Student: Which surface of the target does this nanobody cover? The target is a DUF488 domain-containing protein from Halobacteria.

Target sequence: MACGTLTDTYVAAIQHGLVDLPADATRIGVVRQPTSWFHAAVDENLPELGPPEPLLESVRDAEEDMKMQGLCEEGAHNAAWDRVGFGDAYRDHLESDDSARAAVETLSERLAAGESLALVCYENTEKKRCHRTILREYLEQ

Starting nanobody: QLQLVESGGGLVQAGGSMRLSCAASRNYDFSAMGWHRQAPGKQRELVAKIFDGYPDYADSVKGRFTISRDNTKNTVYLQMNSLKVEDTAVYYCAALDSYGDFLYWGQGTQVTVSS

Backbone model:
């Protein structure tokens, strides 16, 4: 049984040579509104796999509150993520949104057919939580 | 709602210098801030950005432009030296939130370089 590989990275790692992706890996962006330089770093982008706008609004409000309480950028980001239950809400988006479900199914089929994929978004997950970690776990089930 | 406010544009002679500023109205964590420009009849193009601490520049401005960021004020600057007529454009500030899924744009500021 042939299975493709699944990995993930962030755009700055690609741009600055911080990661060695397999040459045959298709780079799949998972952001709602990619910048031009994001487009240049990926082969495709699936905006339906970005977090939904209401979730982004709630977590940004929580992040601003954490920063007002004195947390640094990384601390405020991660605390806000935890406070609003971002991970669970994003999993719910993947399961309940018709377009997101269709995209997940398509990526799963590509992996089962032997294609190697790399999920790409903006955040360095060694520092800050990112939805791409949740998506990768979801696809690997 | 977040607004990005550019300032510092205007008219300058070729060979001159100009500094653009852009301030965010909210104290978000931005994973990237930077500048794009759009000349008449052309597509908007990246000029410079700071992303994950790394500055990057379009080839056409390397060595002449310097981007810097003050994270405590959510402000980004573009120092433009040795300006050329081809640098004439509307310059747009852009910022990317820390969750990587929403790109904010400023209203733009005109930079005109006369010969």
């Amino acid at each position: 049984m042939a299975c493709g590989t699944l990995t993930d990275t962030y755009v700055a790692a690609i741009q600055h040579g911080l990661v060695d992706l397999p040459a045959d890996a298709t780079r799949i962006g998972v952001v709602r509104q990619p910048t031009s330089w994001f487009h240049a770093a990926v082969d495709e982008n699936l905006p339906e796999l970005g977090p939904p706008e209401p979730l982004l609004e709630s977590v940004r409000d929580a992040e601003e509150d954490m920063k007002m309480q004195g947390l640094c950028e990384e601390g405020a980001h991660n605390a806000a993520w935890d406070r609003v239950g971002f991970g669970d809400a994003y999993r719910d988006h993947l399961e309940s949104d018709d377009s997101a479900r269709a995209a997940v199914e398509t990526l799963s089929e590509r992996l089962a057919a032997g294609e190697s994929l790399a999920l790409v978004c903006y955040e360095n997950t060694e520092k800050k939580r990112c939805h791409r970690t949740i998506l990768r776990e979801y696809l690997e089930q | 709602q977040l607004q990005l406010v550019e300032s510092g544009g205007g008219l300058v002679q070729a060979g001159g210098s100009m500094r653009l500023s852009c301030a965010a109205s909210r104290n978000y964590d931005f994973s990237a801030m930077g500048w794009h420009r759009q000349a008449p009849g052309k597509q908007r193009e990246l000029v410079a950005k700071i992303f994950d601490g790394y500055p990057d520049y379009a080839d056409s401005v390397k060595g002449r432009f310097t981007i810097s960021r003050d994270n405590t004020k959510n402000t980004v600057y573009l120092q433009m030296n040795s300006l050329k007529v081809e640098d004439t454009a509307v310059y747009y500030c852009a910022a990317l939130d820390s969750y990587g899924d929403f790109l904010y744009w400023g209203q733009g500021t005109q930079v005109t370089v006369s010969s």

Tutor: It covers a patch of helices and loops. Its CDR1 faces charged target residues such as E63, E64 and K67, CDR2 lies against the target's H16 and W37, and CDR3 reaches toward the target's L56, W81 and F86. Numbering is sequential along each chain, with no antibody scheme. All structures and binding effects here come from computed models of the complex, not from measurements.

Student: Taking the starting design as the parent, is binding preserved in the Y54Q/G100Y variant?

Tutor: No, predicted binding is greatly reduced. In the parent, Y54 of CDR2 rests against target H16, while G100 of CDR3 only grazes target V31, Y122 and E123. The variant has no reliably modelled pose. Losing one ring or having to fit another could be responsible, and this pair cannot separate the two.

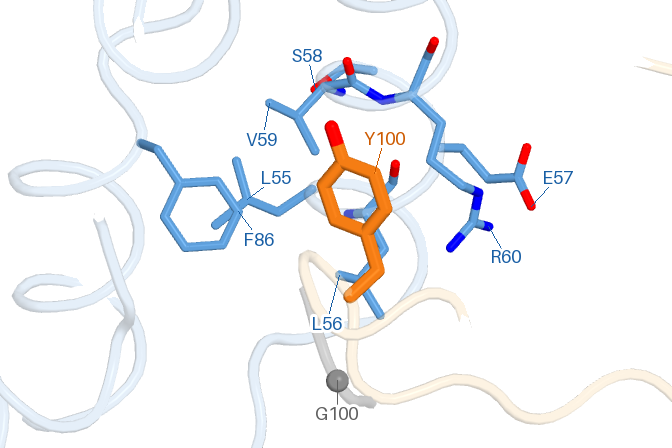
G100Y, with the variant laid onto the parent's pose near target L56, R60 and F86, shows the old side chain in gray, the new in orange and target residues in blue. These views use one predicted model apiece and draw its polar contacts as dashes; the description keeps to bonds found in a majority of the models.

Student: Claim: the D101L variant is a better binder than the parent. Agree or disagree?

Tutor: Disagree; it is predicted to bind far worse. D101 in CDR3 hydrogen-bonds to the backbone of target R32 and lies against R32, P51 and L56. Leucine cannot make that bond and may be too bulky or nonpolar here, but its placement is too uncertain to tell.

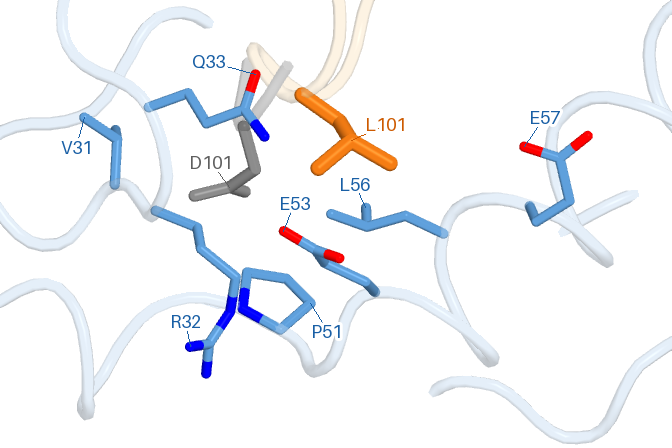
D101L is shown with target R32, P51 and L56.

Student: Does K49M weaken or strengthen the binder's grip?

Tutor: It weakens the predicted grip. K49 in CDR2 leans on target W37, and so does methionine. Elsewhere, binder Y28 gains contact with target E64, but binder R26 loses its salt bridge to target D61 and binder D97 its packing against target R60. Lysine's charged tip may matter, though the local contacts do not show why.

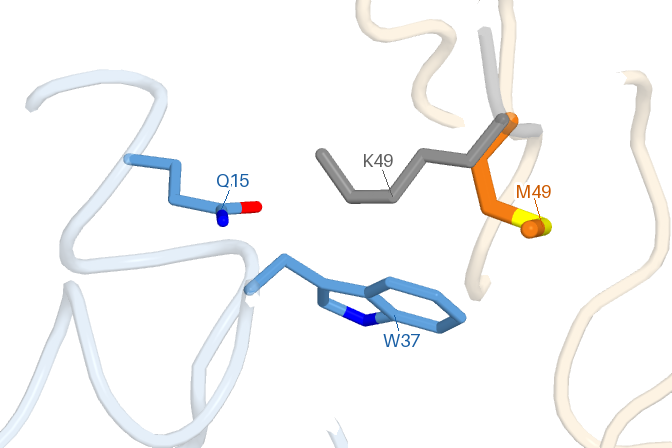
K49M is shown beside target Q15 and W37.

Student: Describe the change in predicted affinity resulting from K49F.

Tutor: Predicted affinity falls. Phenylalanine also keeps the contact with target W37, while binder N27 loses its hydrogen bond to target K67. With both nonpolar replacements behind lysine, covering the tryptophan seems to be only part of this position's job.

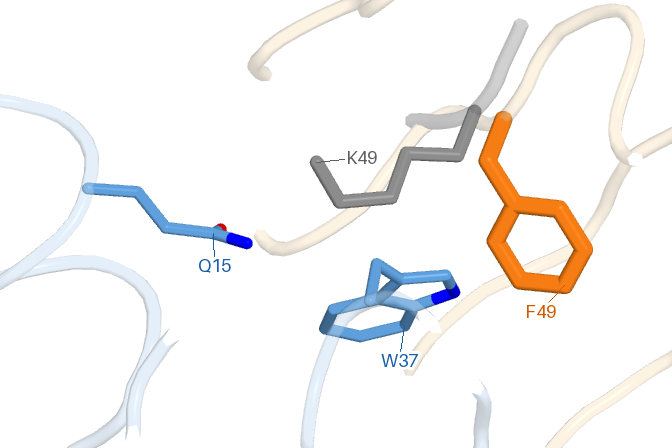
K49F is shown beside target Q15 and W37.

Student: Compare N27K/Y54S with the parent: which binds more tightly?

Tutor: The parent, by a wide predicted margin. N27 in CDR1 hydrogen-bonds to target K67, and a lysine there could repel that partner. Serine at binder position 54 removes the ring that meets target H16. Either could hurt, and the variant settles into no trustworthy pose.

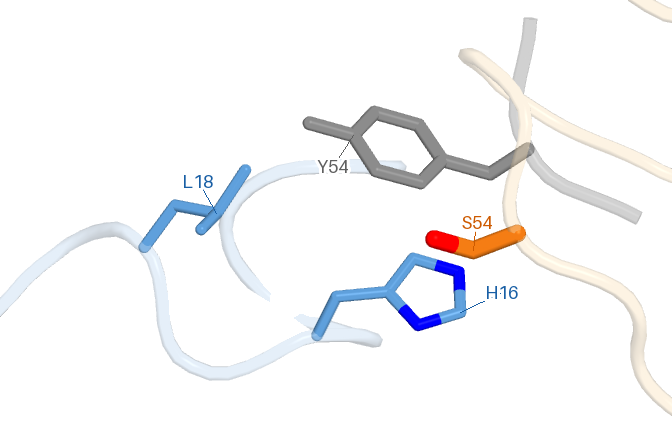
Y54S is shown with target H16 and L18.

Student: Is binding preserved in the F51A variant?

Tutor: Preserved and greatly improved, according to the prediction. F51 in CDR2 presses against target V11, A12, W37 and Y122, whereas alanine just brushes A12. Meanwhile, binder S31 gains contact with target Y122, and binder Y28 with target E64. Despite its own contacts, the large ring probably keeps neighboring residues from seating well. This variant becomes the parent.

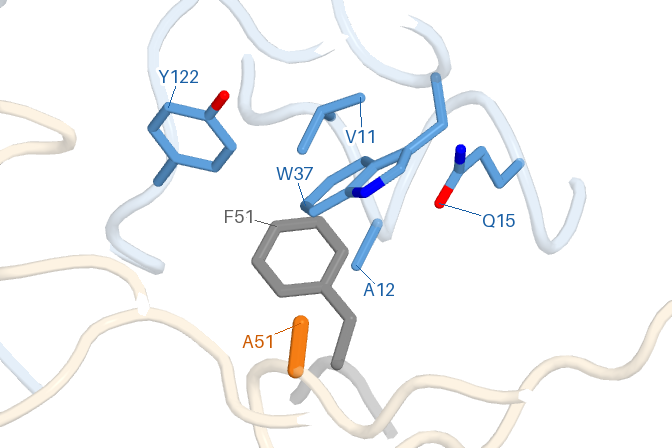
F51A is shown among target V11, A12, W37 and Y122.

Student: Claim: Y99N/L103F binds better than this new parent. Agree or disagree?

Tutor: Disagree; modelled binding is far worse. Y99 in CDR3 fills a pocket lined by target L56, V59, H77, W81 and F86, and hydrogen-bonds to H77. Asparagine reaches only target P51 and L56. Phenylalanine at binder position 103 meets target T35 more fully than leucine does. The vacated pocket is the likelier cause, though the mutations come together.

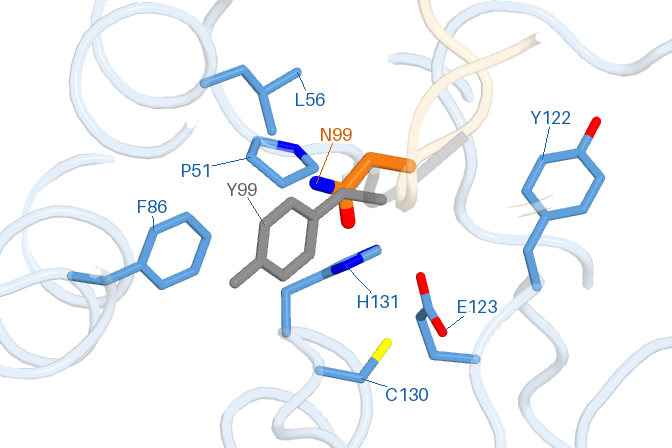
Y99N is shown with target P51, L56 and F86.

Student: Does S31H weaken or strengthen the grip?

Tutor: It weakens it in the model. S31 in CDR1 touches target Y122 and hydrogen-bonds to target E123. Histidine keeps both interactions and adds packing against E123, but binder D52 loses its hydrogen bond and packing with target N124. The larger side chain may nudge CDR2 out of place.

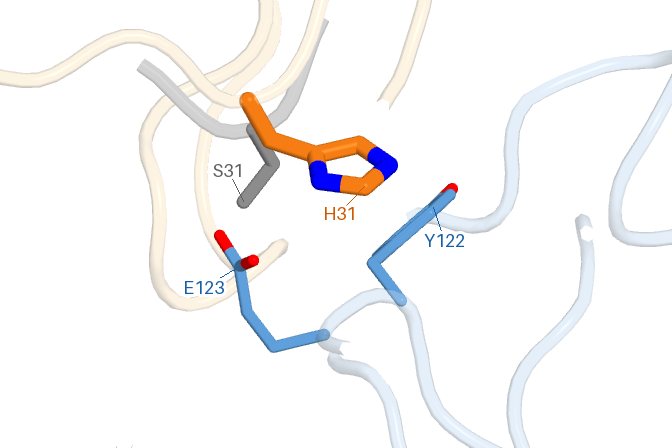
S31H is shown beside target Y122 and E123.

Student: How does predicted affinity change with Y54S alone?

Tutor: Predicted affinity falls steeply. In this parent, binder Y54 covers target H16 and L18, and with serine the complex cannot be modelled with confidence. This isolates the tyrosine's importance and suggests that a hydroxyl is no substitute for its broad ring.

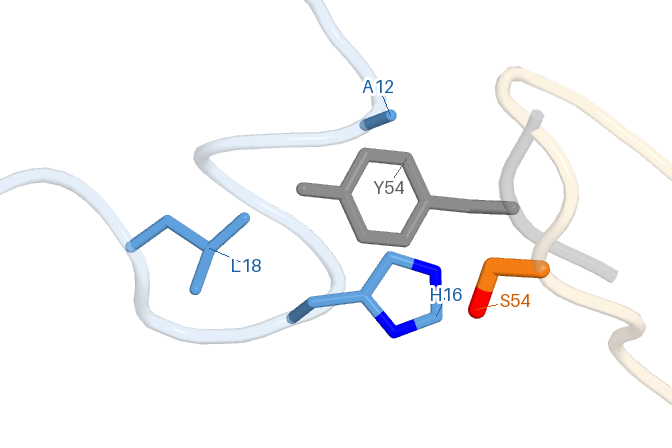
Y54S is shown with target A12, H16 and L18.

Student: Which binds more tightly, the G100I variant or the parent?

Tutor: The parent is predicted to. Isoleucine gains hydrophobic contacts with target P51, L56 and F86, where glycine only skims the target. However, binder S31 loses its hold on target Y122 and E123. Fitting a branched side chain into CDR3 apparently shifts the binder at CDR1's expense.

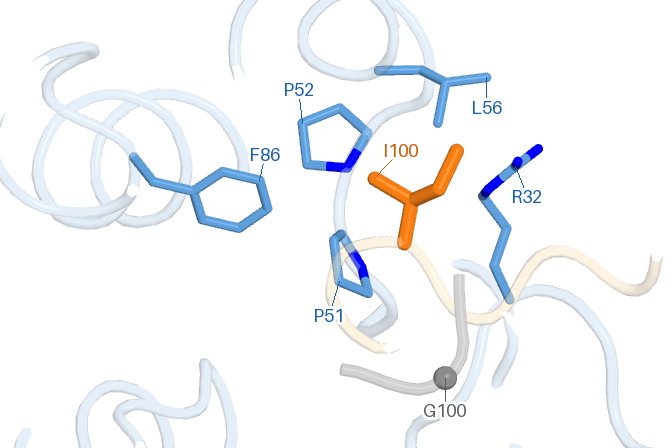
G100I is shown near target P51, L56 and F86, with the parent laid onto the variant's pose.

Student: Is binding preserved in the D56S variant?

Tutor: Yes, predicted binding is essentially preserved. D56 in CDR2 hydrogen-bonds to target H16 and rests against it. Serine keeps the bond without the packing, so a small polar group seems sufficient and the charge dispensable. The parent stays, with D56.

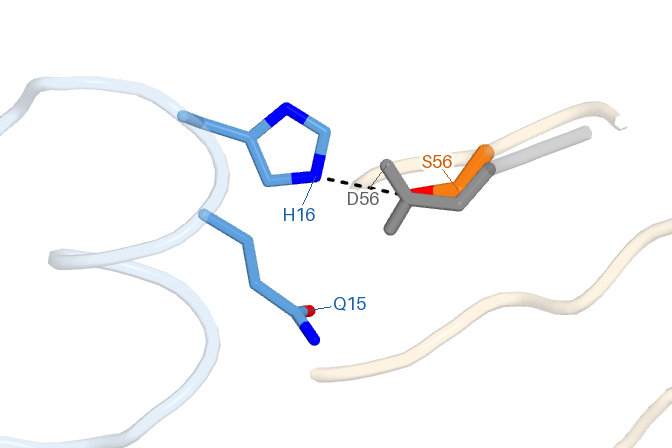
D56S is shown beside target Q15 and H16.

Student: Claim: S31Q/Y99G is a better binder than the parent. Agree or disagree?

Tutor: Disagree; it is expected to bind much worse. Glutamine at binder position 31 retains the contacts with target Y122 and E123. Glycine at 99 leaves the tyrosine's pocket empty, scarcely reaching target V31 and L56. That looks like the main loss, although glutamine may contribute.

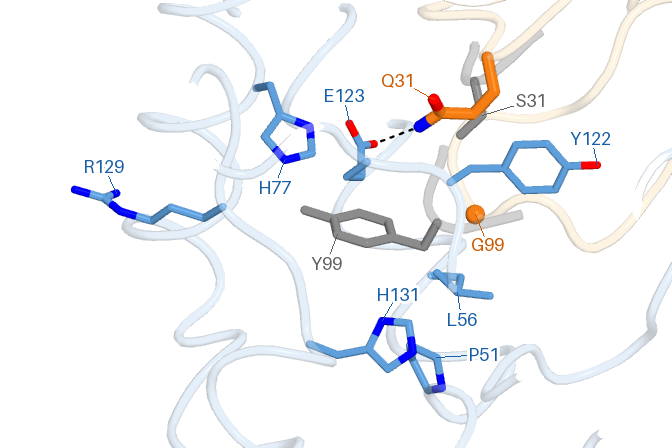
S31Q/Y99G is shown with target L56, H77, Y122 and E123.

Student: Does Y99S by itself weaken or strengthen the grip?

Tutor: It sharply weakens the computed grip. Serine touches only target L56, giving up the ring's contacts with V59, H77, W81 and F86 and the hydrogen bond to H77. Replacing this tyrosine alone is enough for a large drop, which fits both paired variants that shrink it.

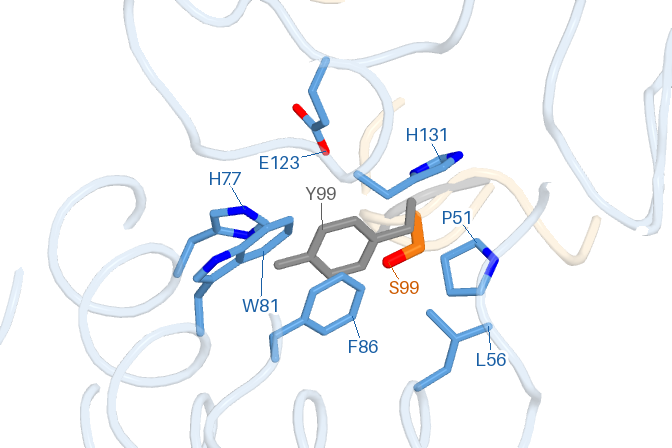
Y99S is shown among target L56, H77, W81 and F86.

Student: Describe the change in predicted affinity resulting from D29S/L96I.

Tutor: Predicted affinity rises. D29 in CDR1 forms a salt bridge with target K128, but sits close to the target's acidic E63, E73 and E123. Serine gives up the bridge, removes the like charge and adds a hydrogen bond to E63. In CDR3, L96 touches target T35, W37 and Y122, while isoleucine here keeps only Y122. Relief of repulsion is a plausible explanation, but neither mutation is isolated. Both pass into the new parent.

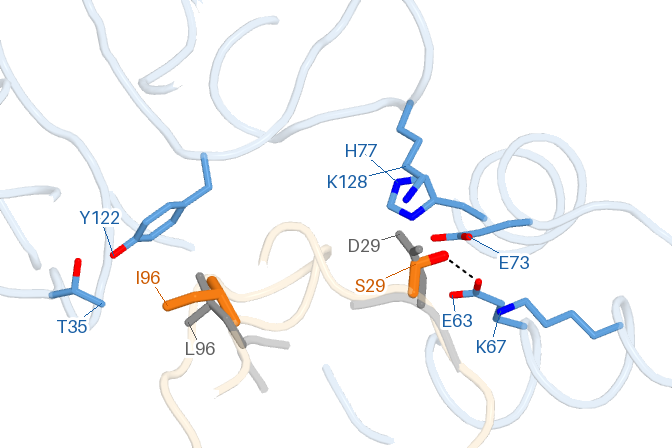
D29S/L96I is shown with target T35, E63, E73, Y122 and K128.

Student: Compare the D101S variant with that parent: which binds more tightly?

Tutor: The D101S variant, by prediction, and it becomes the parent. Binder D101 now lies against target V31 and Y122, with a backbone hydrogen bond to Q33. Serine instead meets target L56, and binder N27 and Y28 gain contacts with target K67. Given leucine's poor showing in the starting design, being small and polar may matter more than simply losing the charge.

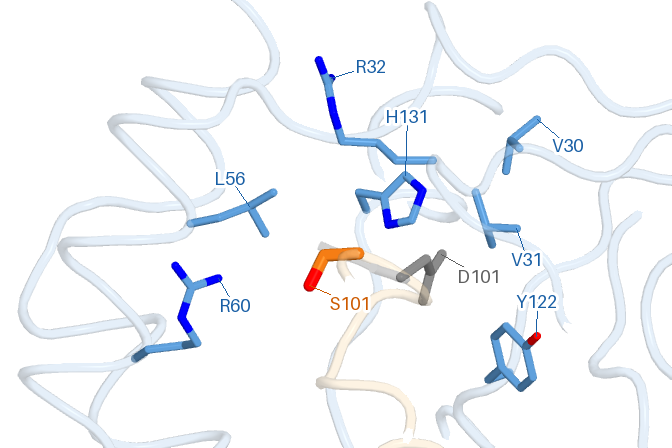
D101S is shown with target V31, R32, L56 and Y122.

Student: Is binding preserved in the F102H variant?

Tutor: No, it is reduced in the prediction. F102 in CDR3 lies across target E53 and L56. Histidine hydrogen-bonds to E53 and touches target Q33, but leaves L56. The new polar bond apparently does not repay the lost hydrophobic contact.

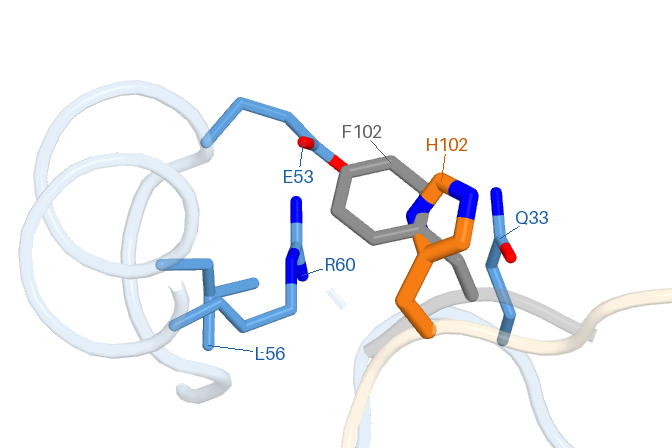
F102H is shown beside target Q33, E53 and L56.

Student: Claim: I96D/G100Y binds better than the parent. Agree or disagree?

Tutor: Disagree; predicted binding is far worse. Binder I96 sits against target T35 and Y122 in this parent. Aspartate hydrogen-bonds to both, but brings a charge against target W37. Binder G100 makes backbone hydrogen bonds with target R32 and Q33, which tyrosine trades for contacts with target E57 and R60. Burying a charge and breaking the backbone pairing could each be costly.

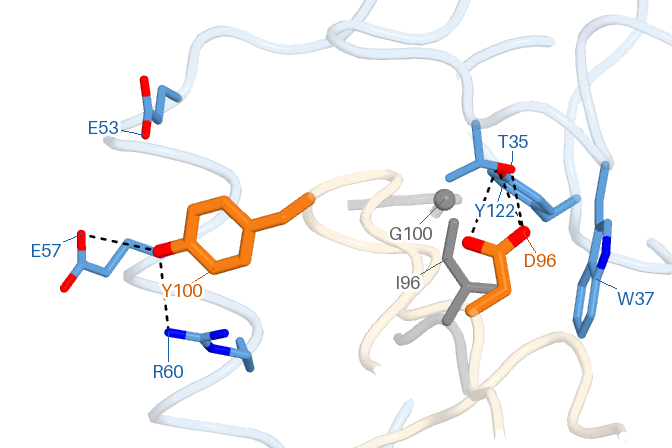
I96D/G100Y is shown near target T35, W37, E57, R60 and Y122, with the parent laid onto the variant's pose.

Student: Which design ranks highest overall?

Tutor: The one carrying D29S/F51A/L96I/D101S. It is predicted to bind far better than the start, with a confidently modelled interface.

Its sequence: QLQLVESGGGLVQAGGSMRLSCAASRNYSFSAMGWHRQAPGKQRELVAKIADGYPDYADSVKGRFTISRDNTKNTVYLQMNSLKVEDTAVYYCAAIDSYGSFLYWGQGTQVTVSS

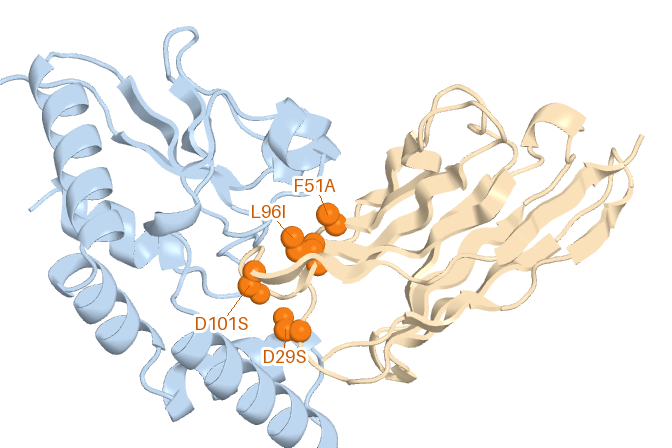
The whole final complex shows the target in pale blue and the binder in pale orange, with side chains that differ from the start as orange spheres.

Student: What does this target want from a binder?

Tutor: The predictions favor aromatic anchors on the binder: Y99 in the pocket formed by target L56, H77, W81 and F86, Y54 over target H16 and L18, and F102 against target L56. Beside target W37, they prefer binder K49 to methionine or phenylalanine.

Around those anchors they favor small binder residues: alanine at 51, serine at 31 and 101, and glycine at 100, whose backbone pairs with target R32 and Q33. Binder position 56 accepts aspartate or serine. Neutral S29, facing the target's acidic cluster, is favored together with hydrophobic I96 in CDR3.

They argue against shrinking the tyrosines or adding bulk at the small positions. An extra local contact can come with a worse modelled fit for another loop, so judge each side chain by the whole interface.